# Mutating a minibinder against bacterial dihydrofolate reductase

Target, bacterial dihydrofolate reductase: MIISIIVAIAENNAIGKNNQLLWHMPNDLKHFKEITSGRTIVMGRKTFDSVGKPLPKRRNIVVTRQEIEIPGCEVVKSIDEGLALCDGEDEVFIGGGAEIYRQAMDKTDRIYLTIIHKVFDADTFFPEIDYSQWNEVSRERHEPDEKNPLPYSFITLDRR

Starting minibinder: DEEEKYLKEAEELSTKLYKKMEKKKKKMSKEIQKALYDVKVERKYDIPNPESIKKLKKLLEEN

This is the structural model for those sequences.
């Protein structure tokens, strides 16, 4: 089973600012959908709350220490508990937020990384990537276009 | 299908609103920020919301 992180970051590793829009990049949203559709996604409770309901066409696993039920989701107390539910699956996605990315990093086999080529003021950041542990399998650079105002790159990293 | 049609329309309206705010070089109101953020969430996670289209059309008319 491949354990994958999927994330979009700025040049300064910024990933979020308190449910505010950092960038407007529709092609990154399409990329996320294309990669994760039909698959299992593991997310933290804060990320789930920002969505407000289960992601359609995906198996939803929500990590929280609270003793709760969330209709349409499987609720677990840890990433390891969530991954144990995924036996026999080809690939499982870690969809954030920041704390879940930090806890999952050492368990992760692949990173689907989008870099938005600008620095943003933010309150939430992705952990620094030790690139000596990662092999860059692919990189696809995109220039700005009518709908996507910033340059960006889609990068796939496999753990060495 | 109908869900993808709603999501695509919301994306187009949000792009139009974003560009309009960029041209004005004004700080976006909290209302505009929330509307754009909600459409980002809806598009990223495949959650069609017809109310987002109504809200975006209203904001485009007002701004």
């Amino acid at each position: 089973m491949i354990i994958s992180i999927i994330v979009a970051i700025a040049e300064n590793n910024a990933i979020g600012k308190n449910n505010q829009l950092l960038w407007h990049m529709p092609n990154d949203l399409k990329h996320f959908k294309e990669i994760t559709s039909g698959r299992t996604i593991v997310m933290g409770r804060k990320t789930f709350d920002s969505v407000g309901k289960p992601l359609p066409k995906r198996r939803n696993i929500v990590v929280t220490r609270q003793e709760i039920e969330i209709p349409g989701c499987e609720v677990v107390k840890s990433i390891d508990e969530g991954l144990a539910l995924c036996d026999g699956e080809d690939e499982v996605f870690i969809g954030g937020g920041a704390e879940i990315y930090r806890q999952a990093m050492d368990k992760t086999d692949r990173i689907y990384l989008t870099i938005i080529h600008k620095v943003f003021d933010a309150d939430t950041f992705f952990p620094e990537i030790d690139y000596s542990q990662w092999n860059e399998v692919s990189r696809e650079r995109h220039e700005p276009d009518e709908k996507n105002p910033l340059p960006y790159s889609f990068i796939t990293l496999d753990r060495r | 299908d109908e869900e993808e049609k709603y999501l695509k329309e919301a994306e187009e309206l949000s792009t139009k609103l974003y560009k309009k705010m960029e041209k004005k070089k004004k700080k976006m109101s909290k209302e505009i920020q929330k509307a754009l953020y909600d459409v980002k969430v809806e598009r990223k996670y495949d959650i069609p919301n017809p109310e987002s289209i109504k809200k975006l059309k209203k904001l485009l008319e007002e701004n």

Every structure and binding outcome here comes from computation, with nothing measured experimentally.

## Candidate 1: Arg43Met/Lys44Leu

The starting design is the first incumbent. On its second helix, Arg43 touches target Leu29 near the like-charged target Lys33, while binder Lys44 lies against target Leu29 and Phe32.

Predicted affinity is essentially unchanged, so the incumbent stays. Both replacements keep those nonpolar contacts, and Met43 adds a backbone hydrogen bond to target Lys33. This patch seems to use mainly the hydrocarbon portions of these side chains.

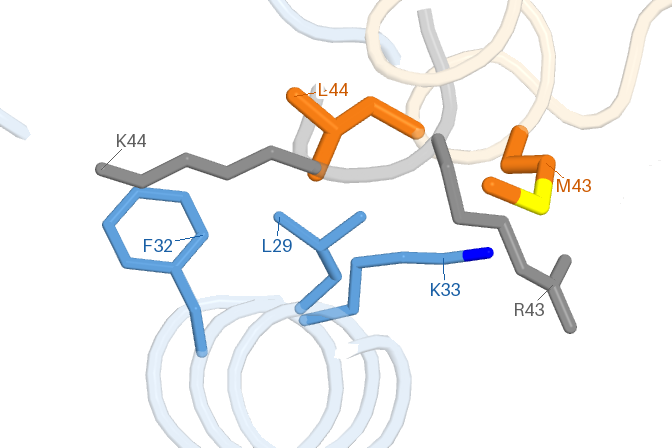
Arg43Met/Lys44Leu beside target Leu29, Phe32 and Lys33, with old side chains gray, new ones orange and target residues blue. The close-ups each come from a single predicted structure, whose polar contacts are dashed; the text follows the consensus of the predictions, so the two can differ.

## Candidate 2: Tyr18Thr/Tyr37Ser

Two binder rings become small polar groups. Tyr18, on the first helix, contacts target Leu21, His24 and Pro149. Tyr37, on the second, hydrogen-bonds to target Asn19 and touches Gln20.

The calculation strongly disfavors the pair and finds no reliable binding arrangement. The short replacements probably cannot cover the same surface.

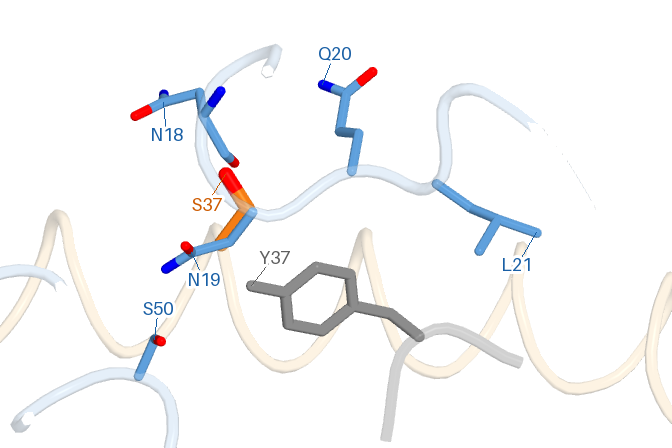
Tyr37Ser, overlaid on the incumbent's pose, near target Asn19, Gln20 and Leu21.

## Candidate 3: Thr15Gln/Val41Leu

Both side chains lengthen. Thr15, on the binder's first helix, hydrogen-bonds to target His24 and touches Lys147; Val41, on the second, meets target Val51.

Predicted binding is weaker. The complex is too uncertain to assign new contacts, though either site may lack room for a longer residue.

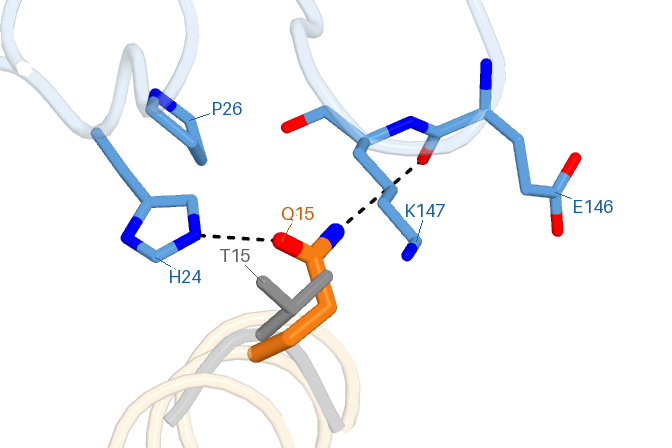
Thr15Gln among target His24, Pro26, Glu146 and Lys147.

## Candidate 4: Lys19Asn/Tyr45Met

Binder Lys19 forms a salt bridge with target Glu146 and hydrogen-bonds to its backbone. Binder Tyr45 rests against target Phe32, Val51 and Leu55, while its backbone bonds to target Arg58.

The calculation has no clear preference, and the incumbent remains. Asn19 keeps only the hydrogen bond, and Met45 touches target Val51 and Lys53. Neither the salt bridge nor the ring appears essential.

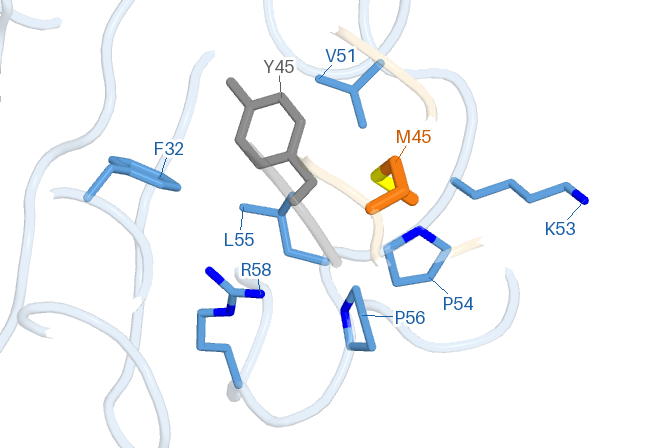
Tyr45Met near target Phe32, Val51, Lys53, Leu55 and Arg58.

## Candidate 5: Thr15Lys/Tyr37Phe

Binder Thr15 and Tyr37 hydrogen-bond to target His24 and Asn19, respectively, and each loses its hydroxyl here.

Predicted affinity decreases sharply, with no dependable placement of the binder. Lysine may be repelled by target Lys147, and a phenylalanine side chain lacks a hydrogen-bonding group, but these effects cannot be separated.

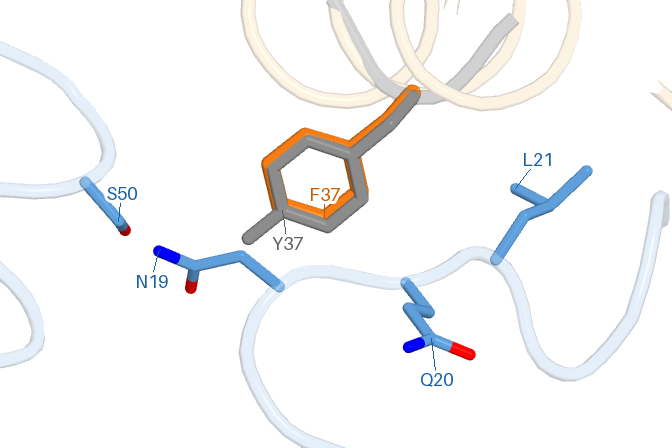
Tyr37Phe, superimposed on the incumbent's pose, beside target Asn19 and Gln20.

## Candidate 6: Leu36Val/Tyr45Ile

On the binder's second helix, Leu36 contacts target Leu21, and Tyr45 covers target Phe32, Val51 and Leu55.

This candidate is heavily disfavored by the calculation, and its docking is unresolved. Valine may fall short of target Leu21. Both replacements also branch at the beta carbon, which can destabilize a helix.

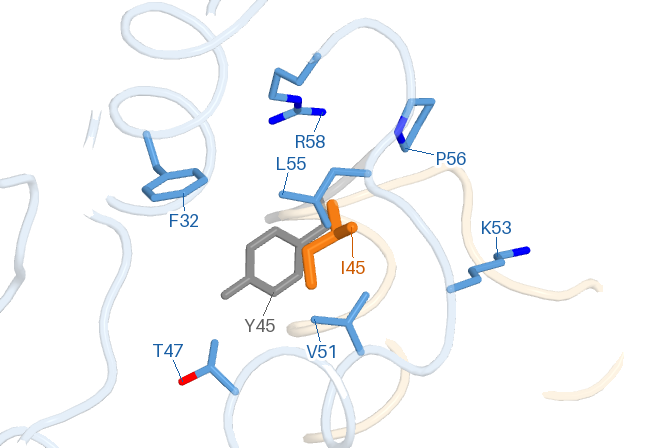
Tyr45Ile, laid onto the incumbent's pose, near target Phe32, Val51 and Leu55.

## Candidate 7: Tyr18Phe/Leu36Glu

Binder Tyr18 and Leu36 converge on target Leu21. One loses a hydroxyl and the other gains a charge.

Predicted binding is much weaker, and no trustworthy complex emerges. Burying a carboxylate against leucine is a plausible cost, although the missing hydroxyl could also matter.

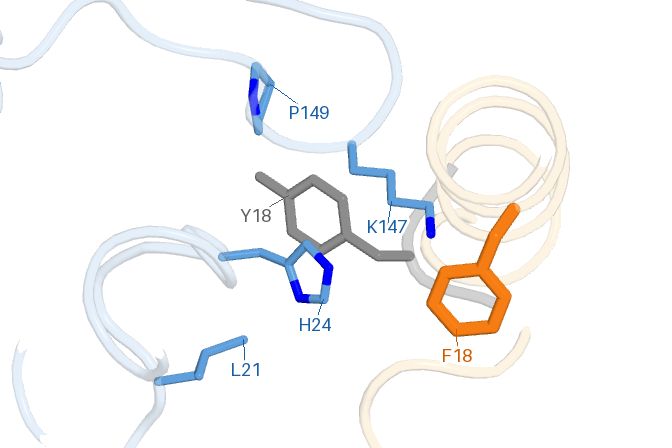
Tyr18Phe, overlaid on the incumbent's pose, with target Leu21, His24 and Pro149.

## Candidate 8: Lys19Phe/Gln33Asn

Binder Lys19 pairs with target Glu146, while Gln33, on the binder's second helix, only grazes target Gln20 and Leu21.

Predicted affinity increases, making this the incumbent. Phe19 lies across target Glu146, Lys147 and Pro149. Asn33 touches target Gln20 and hydrogen-bonds to the backbone of Leu21. Broader nonpolar packing, a better-placed amide or both may explain the gain.

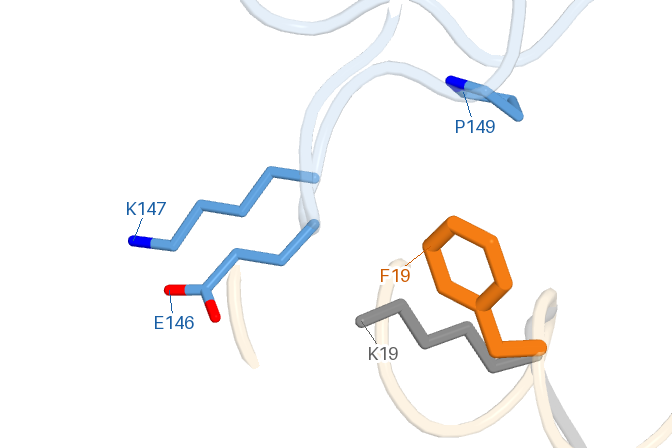
Lys19Phe beside target Glu146, Lys147 and Pro149.

## Candidate 9: Asn33Gln/Asp46Tyr

Binder Asn33, which contacts target Gln20 and Leu21, reverts to glutamine. Asp46, in a binder loop, forms salt bridges with target Lys33 and Arg58 and touches Pro56.

The calculation disfavors the combination. Gln33 keeps the hydrogen bond but loses its packing against target Gln20, and Tyr46 retains only target Pro56. The longer amide may fit less well, or a bulky ring may suit these charged surroundings poorly.

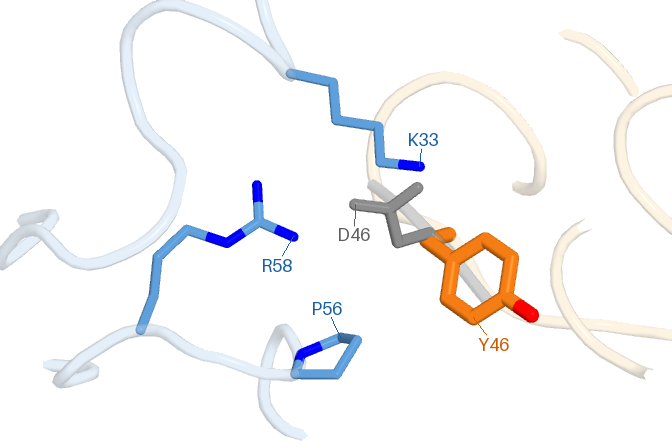
Asp46Tyr with target Lys33, Pro56 and Arg58.

## Candidate 10: Lys40Gln/Arg43Met

Two positive charges leave the binder's second helix. Lys40 contacts target Leu21 and Leu29, and Arg43 meets target Leu29 close to Lys33.

Predicted binding is much stronger, and both mutations are carried forward. The packing persists, Gln40 hydrogen-bonds to the backbone of target Trp23, and binder Glu11 gains salt bridges to target Lys30 and Lys147. The added bonds and reduced repulsion probably help. Candidate 1 contained Arg43Met without benefit, which hints at a role for Gln40 but does not isolate it.

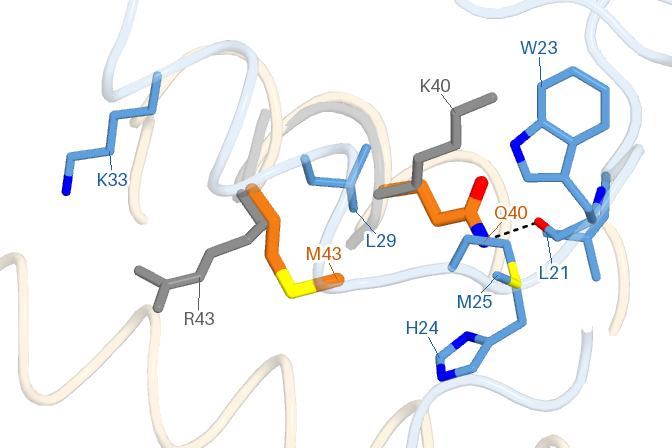
Lys40Gln/Arg43Met near target Leu21, Trp23, Leu29 and Lys33.

## Candidate 11: Glu3Gln/Glu11Gly

On the binder's first helix, Glu3 just brushes target Lys57. Glu11 rests on target Pro26 and pairs with Lys30 and Lys147.

Predicted affinity decreases. Neither replacement holds a consistent target contact. Losing the Glu11 interactions is a likely cause, and flexible glycine may also loosen the helix.

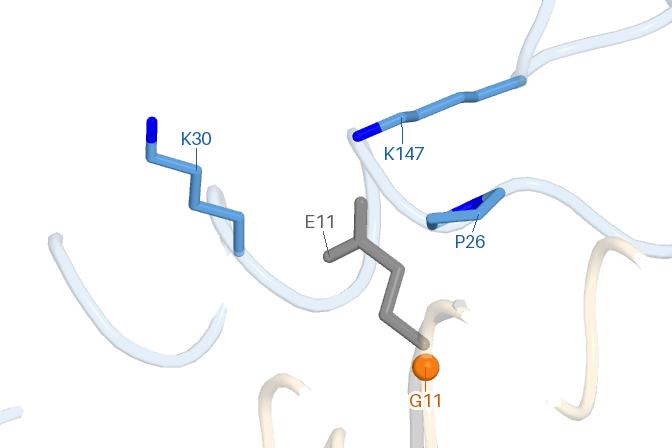
Glu11Gly beside target Pro26, Lys30 and Lys147.

## Candidate 12: Tyr18Ile/Leu36Phe

Binder Tyr18 touches target Leu21 and His24, and binder Leu36 shares that leucine. The mutations remove one ring and introduce another.

The result is far weaker predicted binding, without a credible pose. Shape seems to matter around target Leu21, since hydrophobic replacements alone do not suffice.

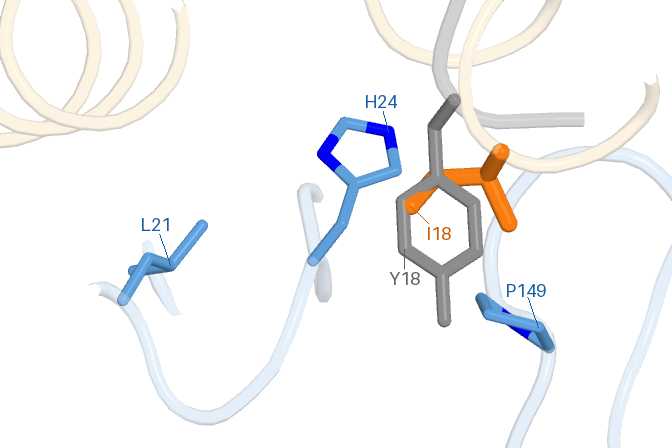
Tyr18Ile with target Leu21, His24 and Pro149.

## Candidate 13: Glu11Met/Asn33Phe

Two polar binder residues turn nonpolar: Glu11, which bridges target Lys30 and Lys147, and Asn33, which bonds to the backbone of target Leu21.

The pair is disfavored by the calculation. Met11 keeps only target Pro26. Phe33 spreads over target Asn19, Gln20 and Leu21 without the hydrogen bond, and binder Tyr37 loses its bond to target Asn19. The new packing apparently cannot repay the polar losses.

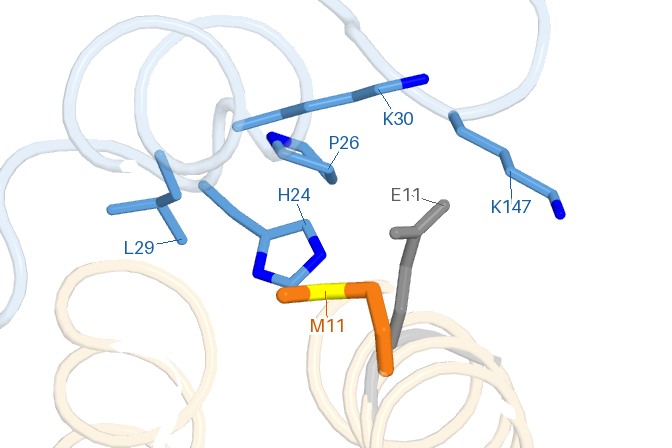
Glu11Met near target Pro26, Lys30 and Lys147.

## Candidate 14: Met43Gln/Lys44Thr

Binder Met43 and Lys44 both cover target Leu29, and Lys44 also reaches target Phe32.

Predicted affinity decreases steeply. Gln43 still meets target Leu29, but Thr44 touches only target Phe32. Leucine at position 44 kept both contacts in candidate 1, so threonine may offer too little nonpolar reach, although Gln43 could contribute.

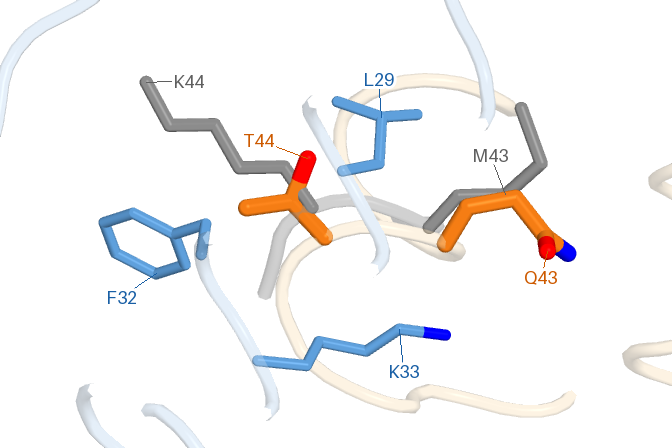
Met43Gln/Lys44Thr beside target Leu29, Phe32 and Lys33.

## Candidate 15: Tyr6Phe/Asp46Gly

Tyr6, on the binder's first helix, has no lasting contact with the target. Binder Asp46 forms a salt bridge with target Lys33.

The calculation favors this candidate, which becomes the incumbent. Phe6 stays off the interface and Gly46 hardly reaches it, but target Lys33 now pairs with binder Glu3 and rests against binder Leu7. Removing the aspartate may free that lysine to engage the first helix, though an indirect effect of Phe6 remains possible.

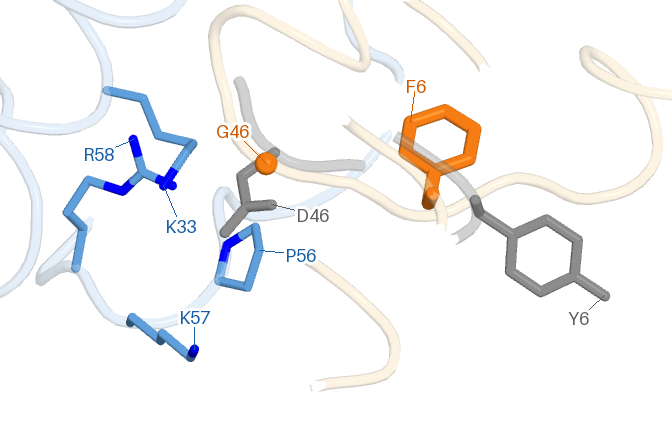
Tyr6Phe/Asp46Gly with target Lys33, Pro56, Lys57 and Arg58.

## Candidate 16: Glu11Asp/Thr15Asn

Binder Glu11 reaches target Pro26, Lys30 and Lys147, while binder Thr15 hydrogen-bonds to target His24 and touches Lys147.

Binding is predicted to be weaker. Asn15 keeps only the hydrogen bond, and Asp11 merely skims target Pro26, forming neither salt bridge. Aspartate carries the same charge but is probably too short.

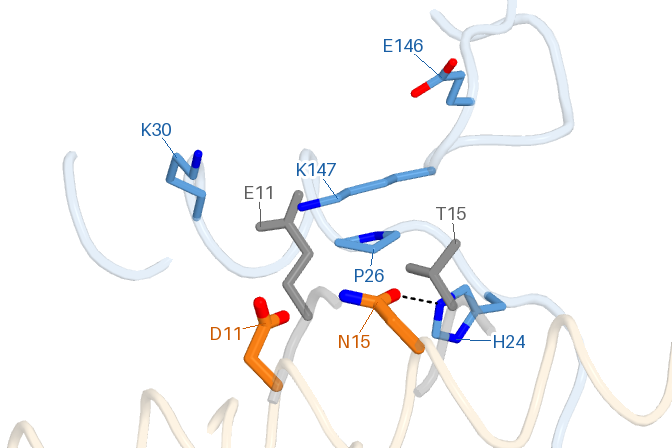
Glu11Asp/Thr15Asn among target His24, Pro26, Lys30 and Lys147.

## Candidate 17: Glu11Trp/Phe19Tyr

Binder Glu11, partner to target Lys30 and Lys147, becomes a large aromatic residue. Binder Phe19, lying on target Lys147 and Pro149, gains a hydroxyl.

A large decrease in predicted affinity follows, and the binder's position is uncertain. Tryptophan cannot form salt bridges and may crowd the site; the hydroxyl's effect is unknown.

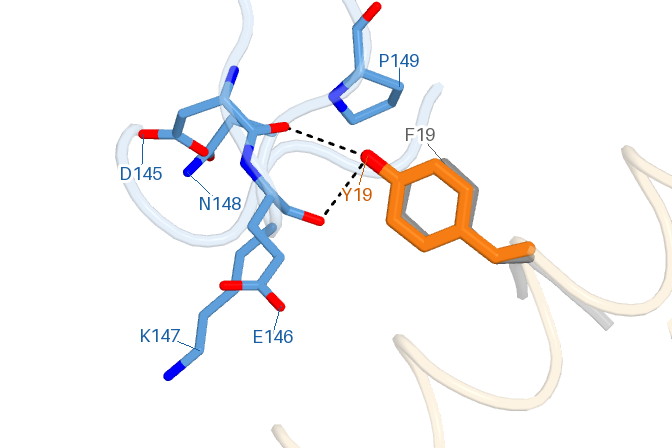
Phe19Tyr near target Glu146, Lys147 and Pro149.

## Candidate 18: Met43Asn/Tyr45Gly

Both binder residues shrink. Met43 contacts target Leu29, and Tyr45 covers target Phe32, Val51 and Leu55.

Predicted binding holds roughly steady, leaving the incumbent in place. Asn43 makes only glancing contact, and Gly45 keeps just the backbone hydrogen bond to target Arg58. The contacts do not explain why so much packing is dispensable.

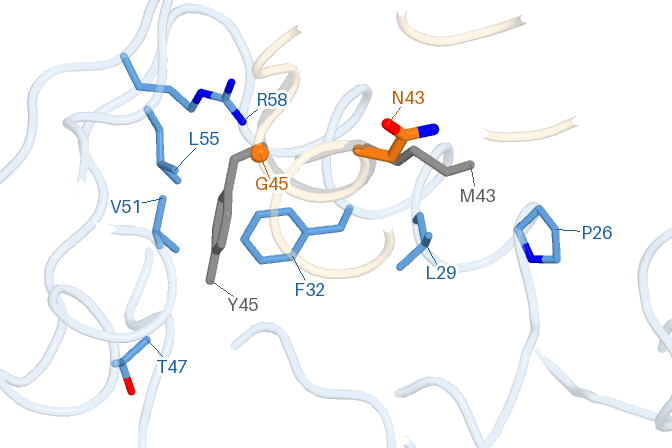
Met43Asn/Tyr45Gly with target Leu29, Phe32, Val51, Leu55 and Arg58.

## Candidate 19: Gln40Glu/Tyr45Trp

Binder Gln40 touches target Leu21 and Leu29 and bonds to the Trp23 backbone. Binder Tyr45 occupies the patch around target Phe32, its backbone bonded to target Arg58.

The calculation strongly disfavors these mutations. Glu40 bonds to target His24 instead and leaves Leu29. Trp45 extends to target Thr47 and Gly95 but loses the Arg58 bond. A partly buried charge, an oversized ring or both may be responsible.

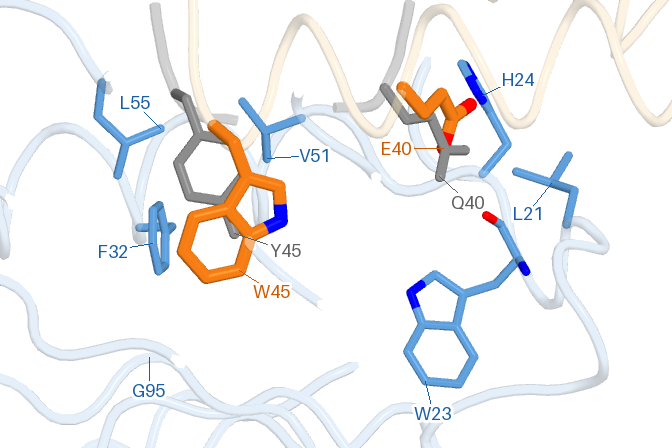
Gln40Glu/Tyr45Trp near target Leu21, Trp23, His24, Phe32 and Gly95.

## What this target wants from a binder

The best design overall is candidate 15, carrying Tyr6Phe/Lys19Phe/Gln33Asn/Lys40Gln/Arg43Met/Asp46Gly. Its interface is confidently modelled, and its predicted binding is much stronger than the starting design's.

Final sequence: DEEEKFLKEAEELSTKLYFKMEKKKKKMSKEINKALYDVQVEMKYGIPNPESIKKLKKLLEEN

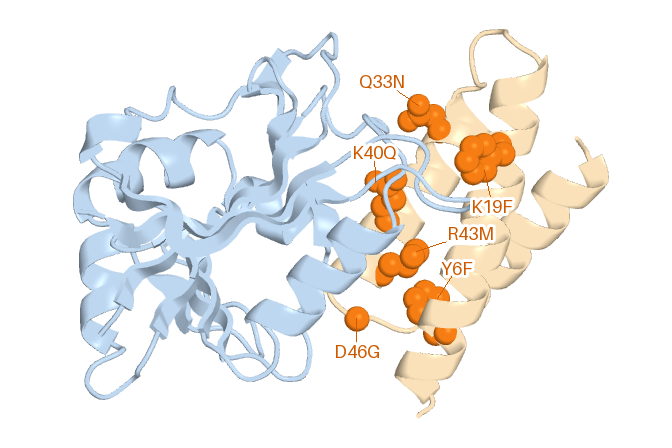
The final complex, with the target pale blue, the binder pale orange and side chains that differ from the start as orange spheres.

Because the mutations come in pairs, preferences at single positions are inferences. The predictions favor surrounding target Leu21 with binder Tyr18 and Leu36, alongside neutral hydrogen-bonding residues: Asn33 and Gln40 for the target backbone, and Tyr37 for target Asn19. On the binder's first helix, they favor a long acidic side chain at 11 for target Lys30 and Lys147, compact Thr15 for target His24, and Phe19 against target Pro149.

Binder position 44 appears to need enough hydrocarbon to span target Leu29 and Phe32. Binder positions 43 and 45 tolerate some smaller residues, and glycine serves at 46. The predictions argue against shortening or neutralizing binder Glu11, placing acids at 36 or 40, and reshaping the side chains at 18, 36 and 37.